The binder, a nanobody, covered a patch of the FAD assembly factor SdhE from Pseudomonadota where two helical stretches met a loop. One side was rich in arginine and lysine, the other was acidic, and each presented a tryptophan.

Target sequence: MNDDVEIRKLKWRCRRGMRELDQLLERWLDTSWRQSGTADRATFLRLLDSEDDRLWKWFLGHEDAPDAELQSLIERIRTR

Starting nanobody, numbered sequentially along the chain: QVQLVESGGGLVRTGGSLRLSCAASGSILSRNNVKWYRQAPGLQREWIATISRSGSTLYASSVEGRFTGSRENEETVYLYLNNLEPEDTAVYYCEVDDYDTYTDYWGQGTQVTVSS

A model of the two together, with the target as the first chain:
Amino acid sequence: MNDDVEIRKLKWRCRRGMRELDQLLERWLDTSWRQSGTADRATFLRLLDSEDDRLWKWFLGHEDAPDAELQSLIERIRTR
Amino acid sequence: QVQLVESGGGLVRTGGSLRLSCAASGSILSRNNVKWYRQAPGLQREWIATISRSGSTLYASSVEGRFTGSRENEETVYLYLNNLEPEDTAVYYCEVDDYDTYTDYWGQGTQVTVSS
């Protein structure tokens, strides 16, 4: 499959309605997805499956994610 | 064919209130976040609110505390504009990024004019 096509489709899933969050998710997708291993890609897809209002709270720092893998990825996305 | 329609705009005095509606048939509103934007004459379009699929809301700092978004049903979303000021004069748009079709949809807008 063409990674560019998949990345373009994933960018739509990064649109969660909070501009700062959307920019962070898209930046990580643009800069990190291609060089990420299977585990990090799977964790990112799980992150995108989360409800928007939970994502808003996690990225605003109002609530921690429910598991260490998601929380670790969120912290890396927030810093790069 | 998907068509978002805004309504509820009008002329109101400073301190007044309006209720804007965003309507669409089918599930386009219920399956997606609904965003509100506004565009004042000569300025760029400004995001002002998002109402998630579950009804949670997020607001721009310029309107927080004065505007309230809510879902009425699967086909209608409201934006309540309170304590309006002349700076709120703009065309107000609703917008959806639809994940099912990979397309963004916009309404044609509804004019809000706030007189002093």
């Amino acid at each position: 499959m063409n990674d560019d096509v998949e990345i373009r489709k994933l960018k739509w899933r990064c649109r969660r309605g909070m501009r700062e969050l959307d920019q962070l998710l898209e930046r990580w997708l643009d800069t990190s997805w291609r060089q990420s291993g299977t585990a990090d890609r799977a964790t990112f897809l799980r992150l995108l499956d989360s409800e928007d209002d939970r994502l808003w709270k996690w990225f605003l720092g109002h609530e921690d994610a429910p598991d260490a893998e998601l929380q670790s990825l969120i912290e890396r996305i927030r810093t790069r | 064919q998907v068509q978002l329609v805004e309504s509820g705009g009008g002329l109101v005095r400073t301190g007044g209130s309006l209720r804007l509606s965003c309507a669409a048939s089918g599930s386009i509103l219920s399956r997606n976040n609904v965003k509100w934007y506004r565009q004042a004459p000569g300025l760029q379009r400004e995001w002002i609110a998002t109402i998630s699929r579950s009804g949670s809301t997020l607001y721009a700092s310029s309107v927080e505390g004065r505007f309230t978004g809510s879902r009425e049903n699967e086909e209608t979303v409201y934006l309540y504009l309170n304590n309006l000021e002349p700076e709120d004069t703009a065309v107000y748009y609703c917008e959806v990024d639809d994940y099912d079709t990979y397309t963004d949809y916009w309404g044609q807008g509804t004019q809000v004019t706030v007189s002093s």

The nanobody's CDR3 loop lay against target K9, W12 and R15, while CDR1 reached target R16 and D52. CDR2 covered target G17, M18, E51, D53 and W56. Every structure and effect described here came from a computer model's assessment of the interface, not from measurement. Each variant was made from the best design so far, the incumbent, and compared with it.

## Variant 1: Y102L

Leucine replaced CDR3's Y102, which rested against target K9 and W12. In this mutant, predicted target binding was diminished, and tyrosine stayed. The variant could not be placed reliably, but leucine may have covered the helix less fully than the ring had.

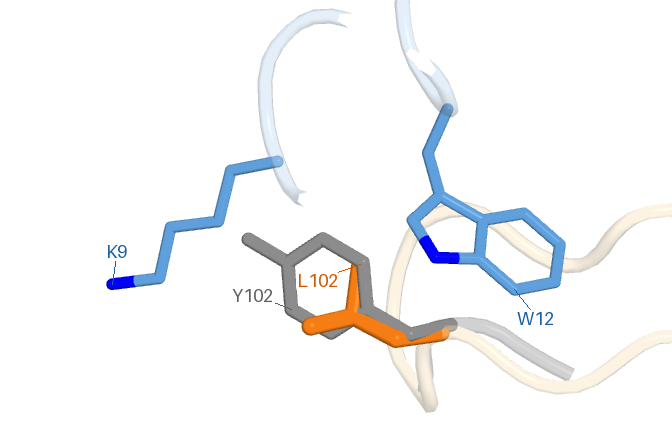
Y102L beside target K9 and W12, with the old side chain gray, the new one orange and target residues blue. Here and below, any dashes link polar atoms that lie close in one sampled model; the text follows the consensus of the predictions, so the two can differ.

## Variant 2: Y102R

The same tyrosine, lying on target K9 and W12, became arginine. The computed call on Y102R was far worse, and it was dropped. No dependable pose emerged, though a positive charge plausibly sat poorly beside target K9.

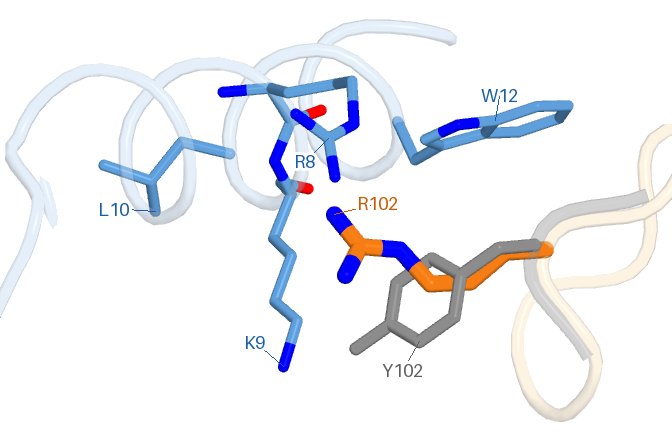
Y102R overlaid on the earlier pose, near target R8, K9, L10 and W12.

## Variant 3: K35T

Threonine replaced CDR1's K35, which only grazed target G17. From what the model said, K35T likely diminished binding greatly, so lysine remained. The binding geometry became uncertain, and so faint an original contact did not explain the loss.

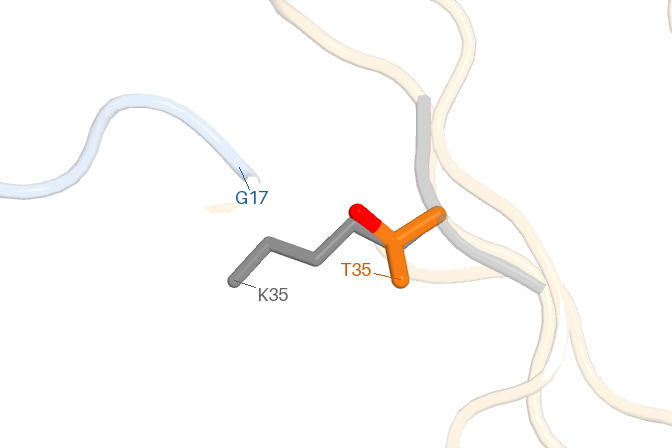
K35T overlaid on the earlier pose, near target G17.

## Variant 4: Y102N

Binder Y102 next gave way to asparagine at its contact with target K9 and W12. Due to Y102N, the predicted interaction was badly undermined, and the incumbent stood. The new contacts were unresolved, but a short polar amide probably made a poor partner for tryptophan.

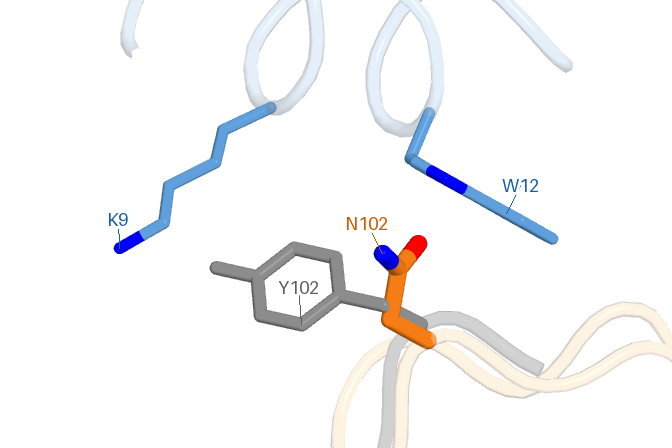
Y102N overlaid on the earlier pose, near target K9 and W12.

## Variant 5: S56T

CDR2's S56, which touched and hydrogen-bonded to target D53, became threonine. Model output for S56T showed impaired binding, and serine was retained. The pose was uncertain. Threonine kept a hydroxyl, so its extra methyl may have crowded the site or turned that hydroxyl away.

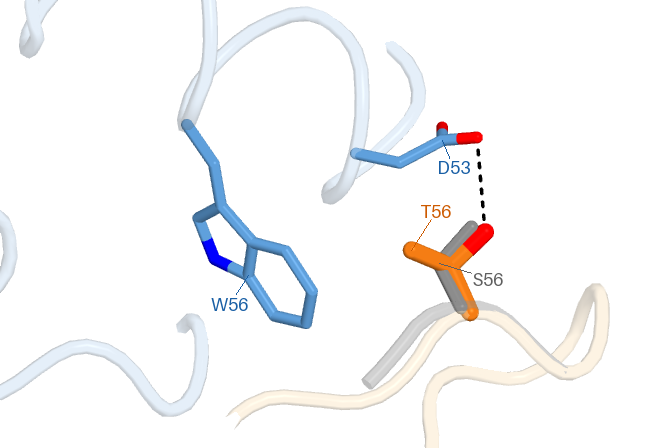
S56T beside target D53 and W56.

## Variant 6: Y102A

Alanine replaced binder Y102, removing the ring that met target K9 and W12. It seemed from the prediction that this variant bound much less strongly than the incumbent, and it was discarded. No trustworthy placement was found, but a lone methyl presumably could not reach across those side chains.

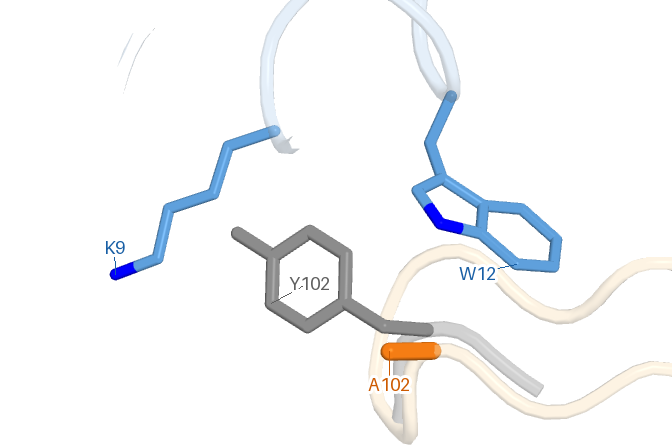
Y102A overlaid on the earlier pose, near target K9 and W12.

## Variant 7: Y99R

Arginine replaced CDR3's Y99, which leaned on target W12 and hydrogen-bonded to the backbone of target R15. The mutant's predicted binding was enhanced, and it became the incumbent.

Binder R99 lost the backbone bond but lay against both target W12 and R13. This broader packing may have outweighed the cost of bringing a positive charge near target R16.

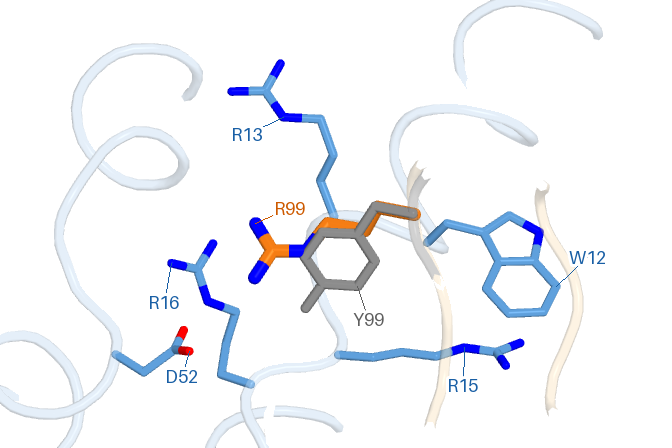
Y99R among target W12, R13, R15, R16 and D52.

## Variant 8: N33D

CDR1's N33, hydrogen-bonded to target D52 and the backbone of target R16, became aspartate. The model's call on N33D was far worse, so it was not kept. Its placement was unreliable, but aspartate cannot donate hydrogen bonds as asparagine does, and its charge probably repelled target D52.

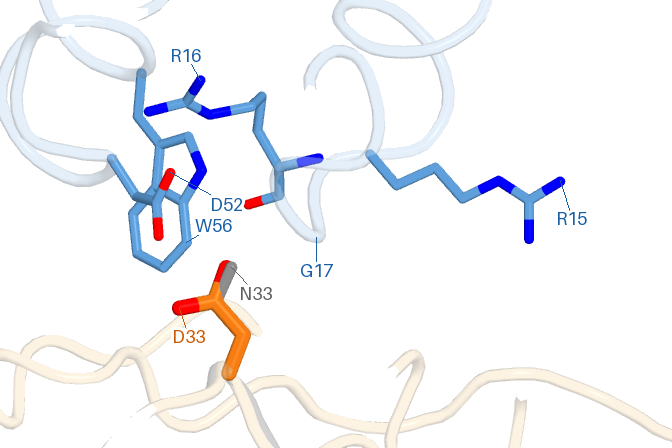
N33D overlaid on the earlier pose, near target R16, G17 and D52.

## Variant 9: L58I

Isoleucine replaced CDR2's L58, which nestled against target M18 and W56. According to the model, L58I likely diminished binding, and leucine stayed. Isoleucine touched the same residues, and binder S52 even gained a hydrogen bond to target D53. The contacts did not explain the decline, though branching nearer the backbone may have worsened the fit.

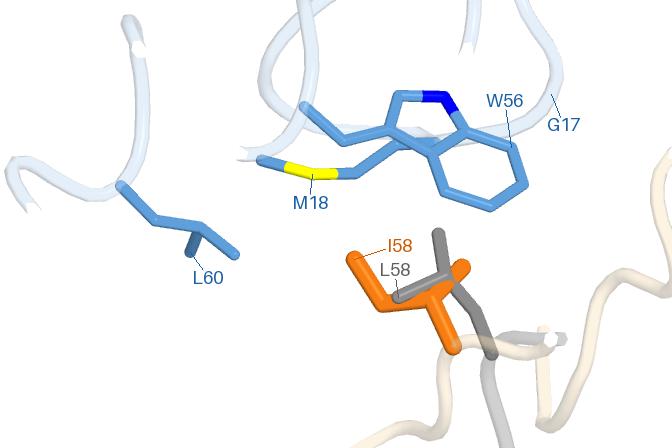
L58I beside target G17, M18, W56 and L60.

## Variant 10: D97Y

CDR3's D97, which contacted target W12 and formed a salt bridge with target R15, became tyrosine. With D97Y, the modelled interaction was severely undermined, and the replacement was rejected. No clear pose resulted. Losing the charge pair and adding a bulky ring could both have contributed.

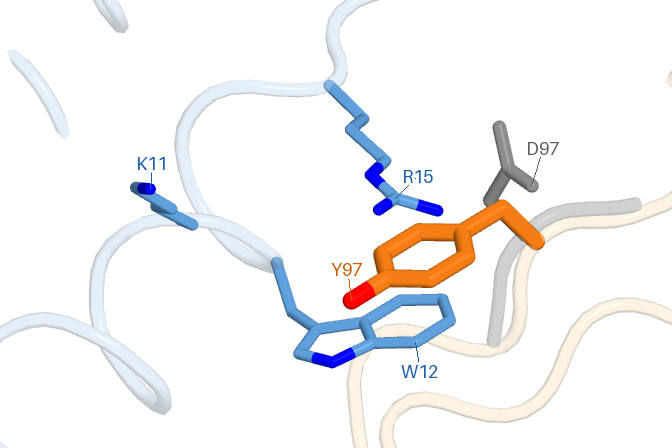
D97Y overlaid on the earlier pose, near target K11, W12 and R15.

## Variant 11: T50I

Isoleucine replaced CDR2's T50, which sat against target G17 and W56 and hydrogen-bonded to that glycine's backbone. Model output for T50I indicated greatly impaired binding, so threonine remained. The arrangement was uncertain, but swapping the hydroxyl for a larger nonpolar group probably left the target backbone without its partner.

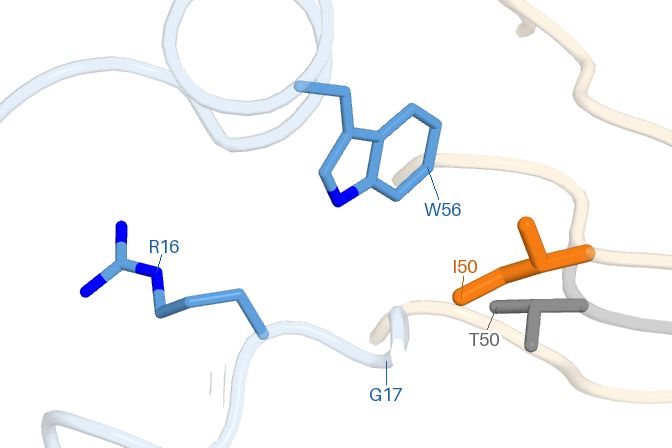
T50I beside target R16, G17 and W56.

## Variant 12: S54K

CDR2's S54, which hydrogen-bonded to target D53 in the incumbent, became lysine. The S54K variant seemed in the model to bind more strongly, and it was carried forward with Y99R.

Lysine gave up that bond and lay against target E51. No salt bridge appeared, but a long, positive side chain plausibly suited this acidic edge.

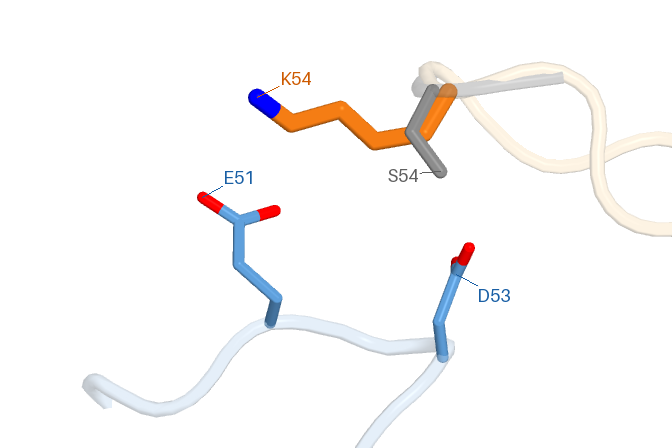
S54K beside target E51 and D53.

## Variant 13: T103S

Serine replaced CDR3's T103, which just brushed target W12. Predicted target binding was preserved in the mutant, and the incumbent was unchanged. Serine made the same glancing contact, suggesting that threonine's methyl contributed little.

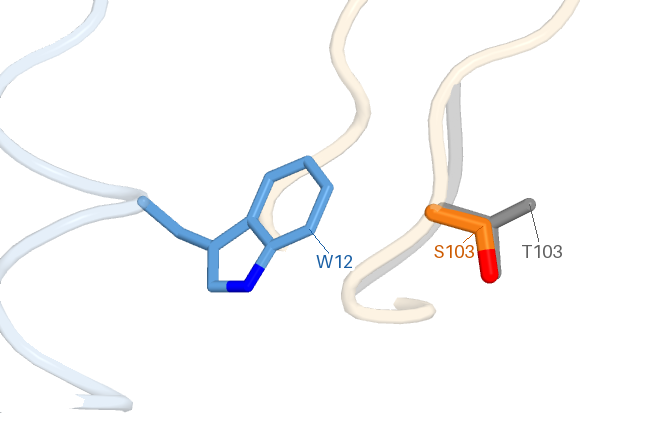
T103S beside target W12.

## Variant 14: Y102L

Leucine again replaced Y102, still against target K9 and W12, now in a binder carrying Y99R and S54K. The computed call was no real difference, so tyrosine stayed.

Leucine held on to target W12 but lost target K9. The intervening replacements may have steadied the interface enough to tolerate a change that had cost the starting design.

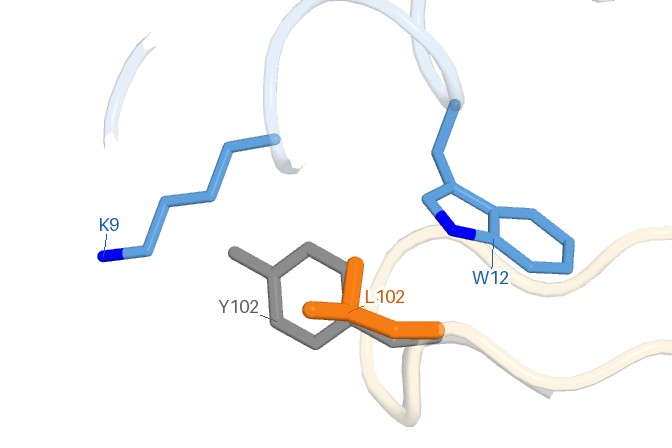
Y102L beside target K9 and W12.

## Variant 15: S52R

CDR2's S52, which touched target W56 and by now hydrogen-bonded to target D53, became arginine. Going by the model, S52R likely diminished binding sharply, and it was set aside. The complex had no convincing pose. Although acidic target residues lay nearby, arginine was probably too large for the space serine had occupied.

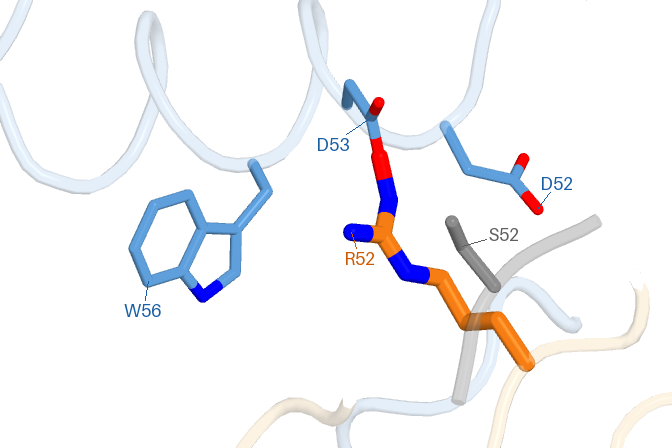
S52R beside target D52, D53 and W56.

## Variant 16: K35L

Leucine replaced binder K35, still in marginal contact with target G17. Owing to K35L, the predicted interaction was heavily undermined, and lysine was kept. As with threonine, there was no reliable pose and the contacts offered no explanation. Lysine perhaps supported the nanobody's own loops.

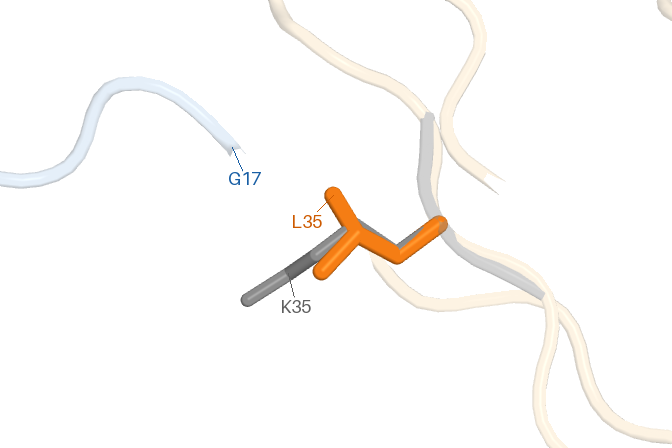
K35L overlaid on the earlier pose, near target G17.

## Variant 17: N33T

Threonine replaced binder N33, with its hydrogen bonds to target D52 and the target R16 backbone. Model output for N33T showed greatly improved binding, making this the new incumbent.

Threonine kept the bond to target D52 and lost the backbone bond, so the contacts alone did not account for the gain. Unlike aspartate it remained a neutral donor, and its compact shape may have fitted better than asparagine's.

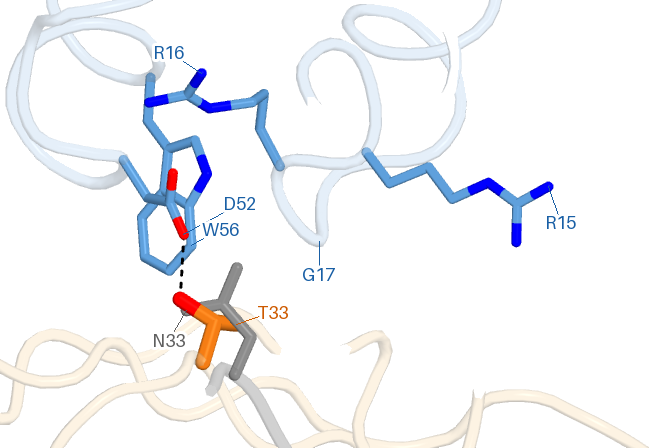
N33T among target R15, R16, G17, D52 and W56.

## Variant 18: R99D

Aspartate replaced binder R99, which lay on target W12 and R13, near target R16, and now also formed a salt bridge with target D52. The variant appeared in the prediction to bind far less strongly than the incumbent, so arginine stayed. Its contacts could not be established, but a short acid probably lost packing and turned attraction to target D52 into repulsion.

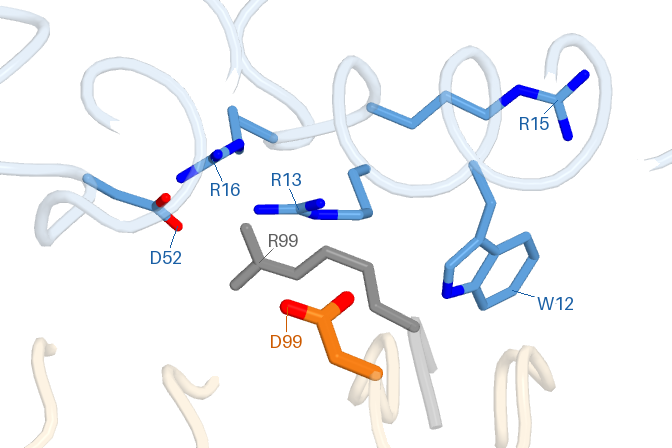
R99D among target W12, R13, R15, R16 and D52.

## Variant 19: Y102I

Binder Y102, spanning target K9 and W12, became isoleucine. The predicted call on Y102I was far worse, and it was not adopted. Isoleucine retained only target W12, just as leucine had when tolerated, so the contacts did not distinguish them. Branching near the backbone may have fitted poorly, although the binder had also acquired N33T in between.

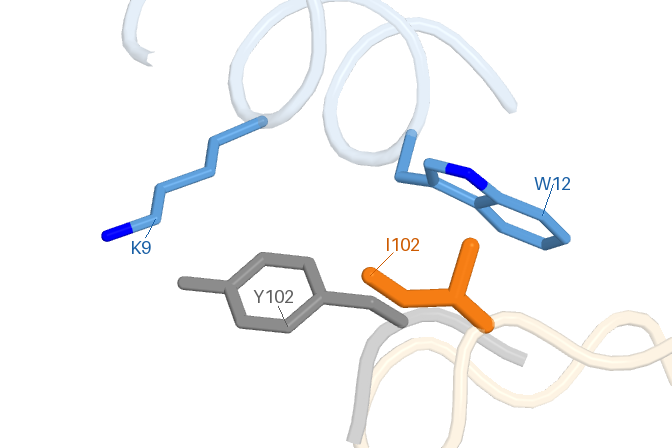
Y102I beside target K9 and W12.

## The resulting design

The best design carried N33T, S54K and Y99R. It was predicted to bind far better than the starting nanobody, with a confidently modelled interface.

Final sequence: QVQLVESGGGLVRTGGSLRLSCAASGSILSRNTVKWYRQAPGLQREWIATISRKGSTLYASSVEGRFTGSRENEETVYLYLNNLEPEDTAVYYCEVDDRDTYTDYWGQGTQVTVSS

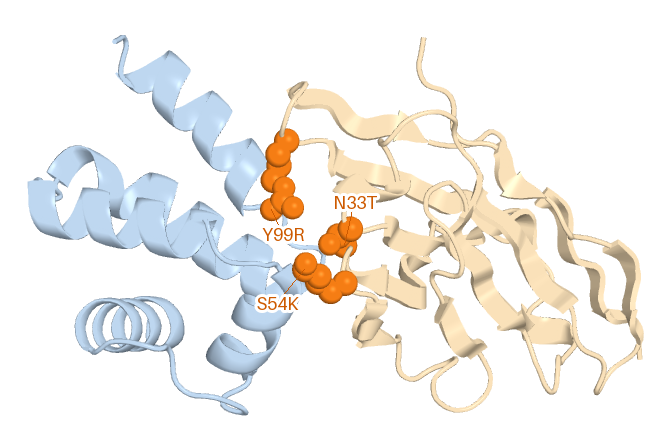
The whole final complex, with the target pale blue, the binder pale orange and the side chains changed by N33T, S54K and Y99R as orange spheres.

On the target's basic side, the predictions favored a binder with aspartate at 97 to pair with target R15, and arginine at 99 to cover target W12 and R13 while reaching target D52. A broad tyrosine ring at binder 102 was the most dependable partner for target K9 and W12, with leucine tolerated in only one background.

Around the target loop and W56, they favored small hydroxyl-bearing residues at binder 33, 50, 52 and 56, and leucine at 58 against target M18 and W56. Binder K35 was worth retaining despite its modest contact. At the acidic edge, long positive side chains appeared to suit target E51, as with binder K54 and the never-varied R53.

The predictions argued against acids at binder 33 or 99, bulky replacements at 52 or 97, and small, charged or amide side chains at 102. Even modest changes of shape, such as isoleucine at binder 50 or 58 and threonine at 56, were disfavored, as was isoleucine at 102.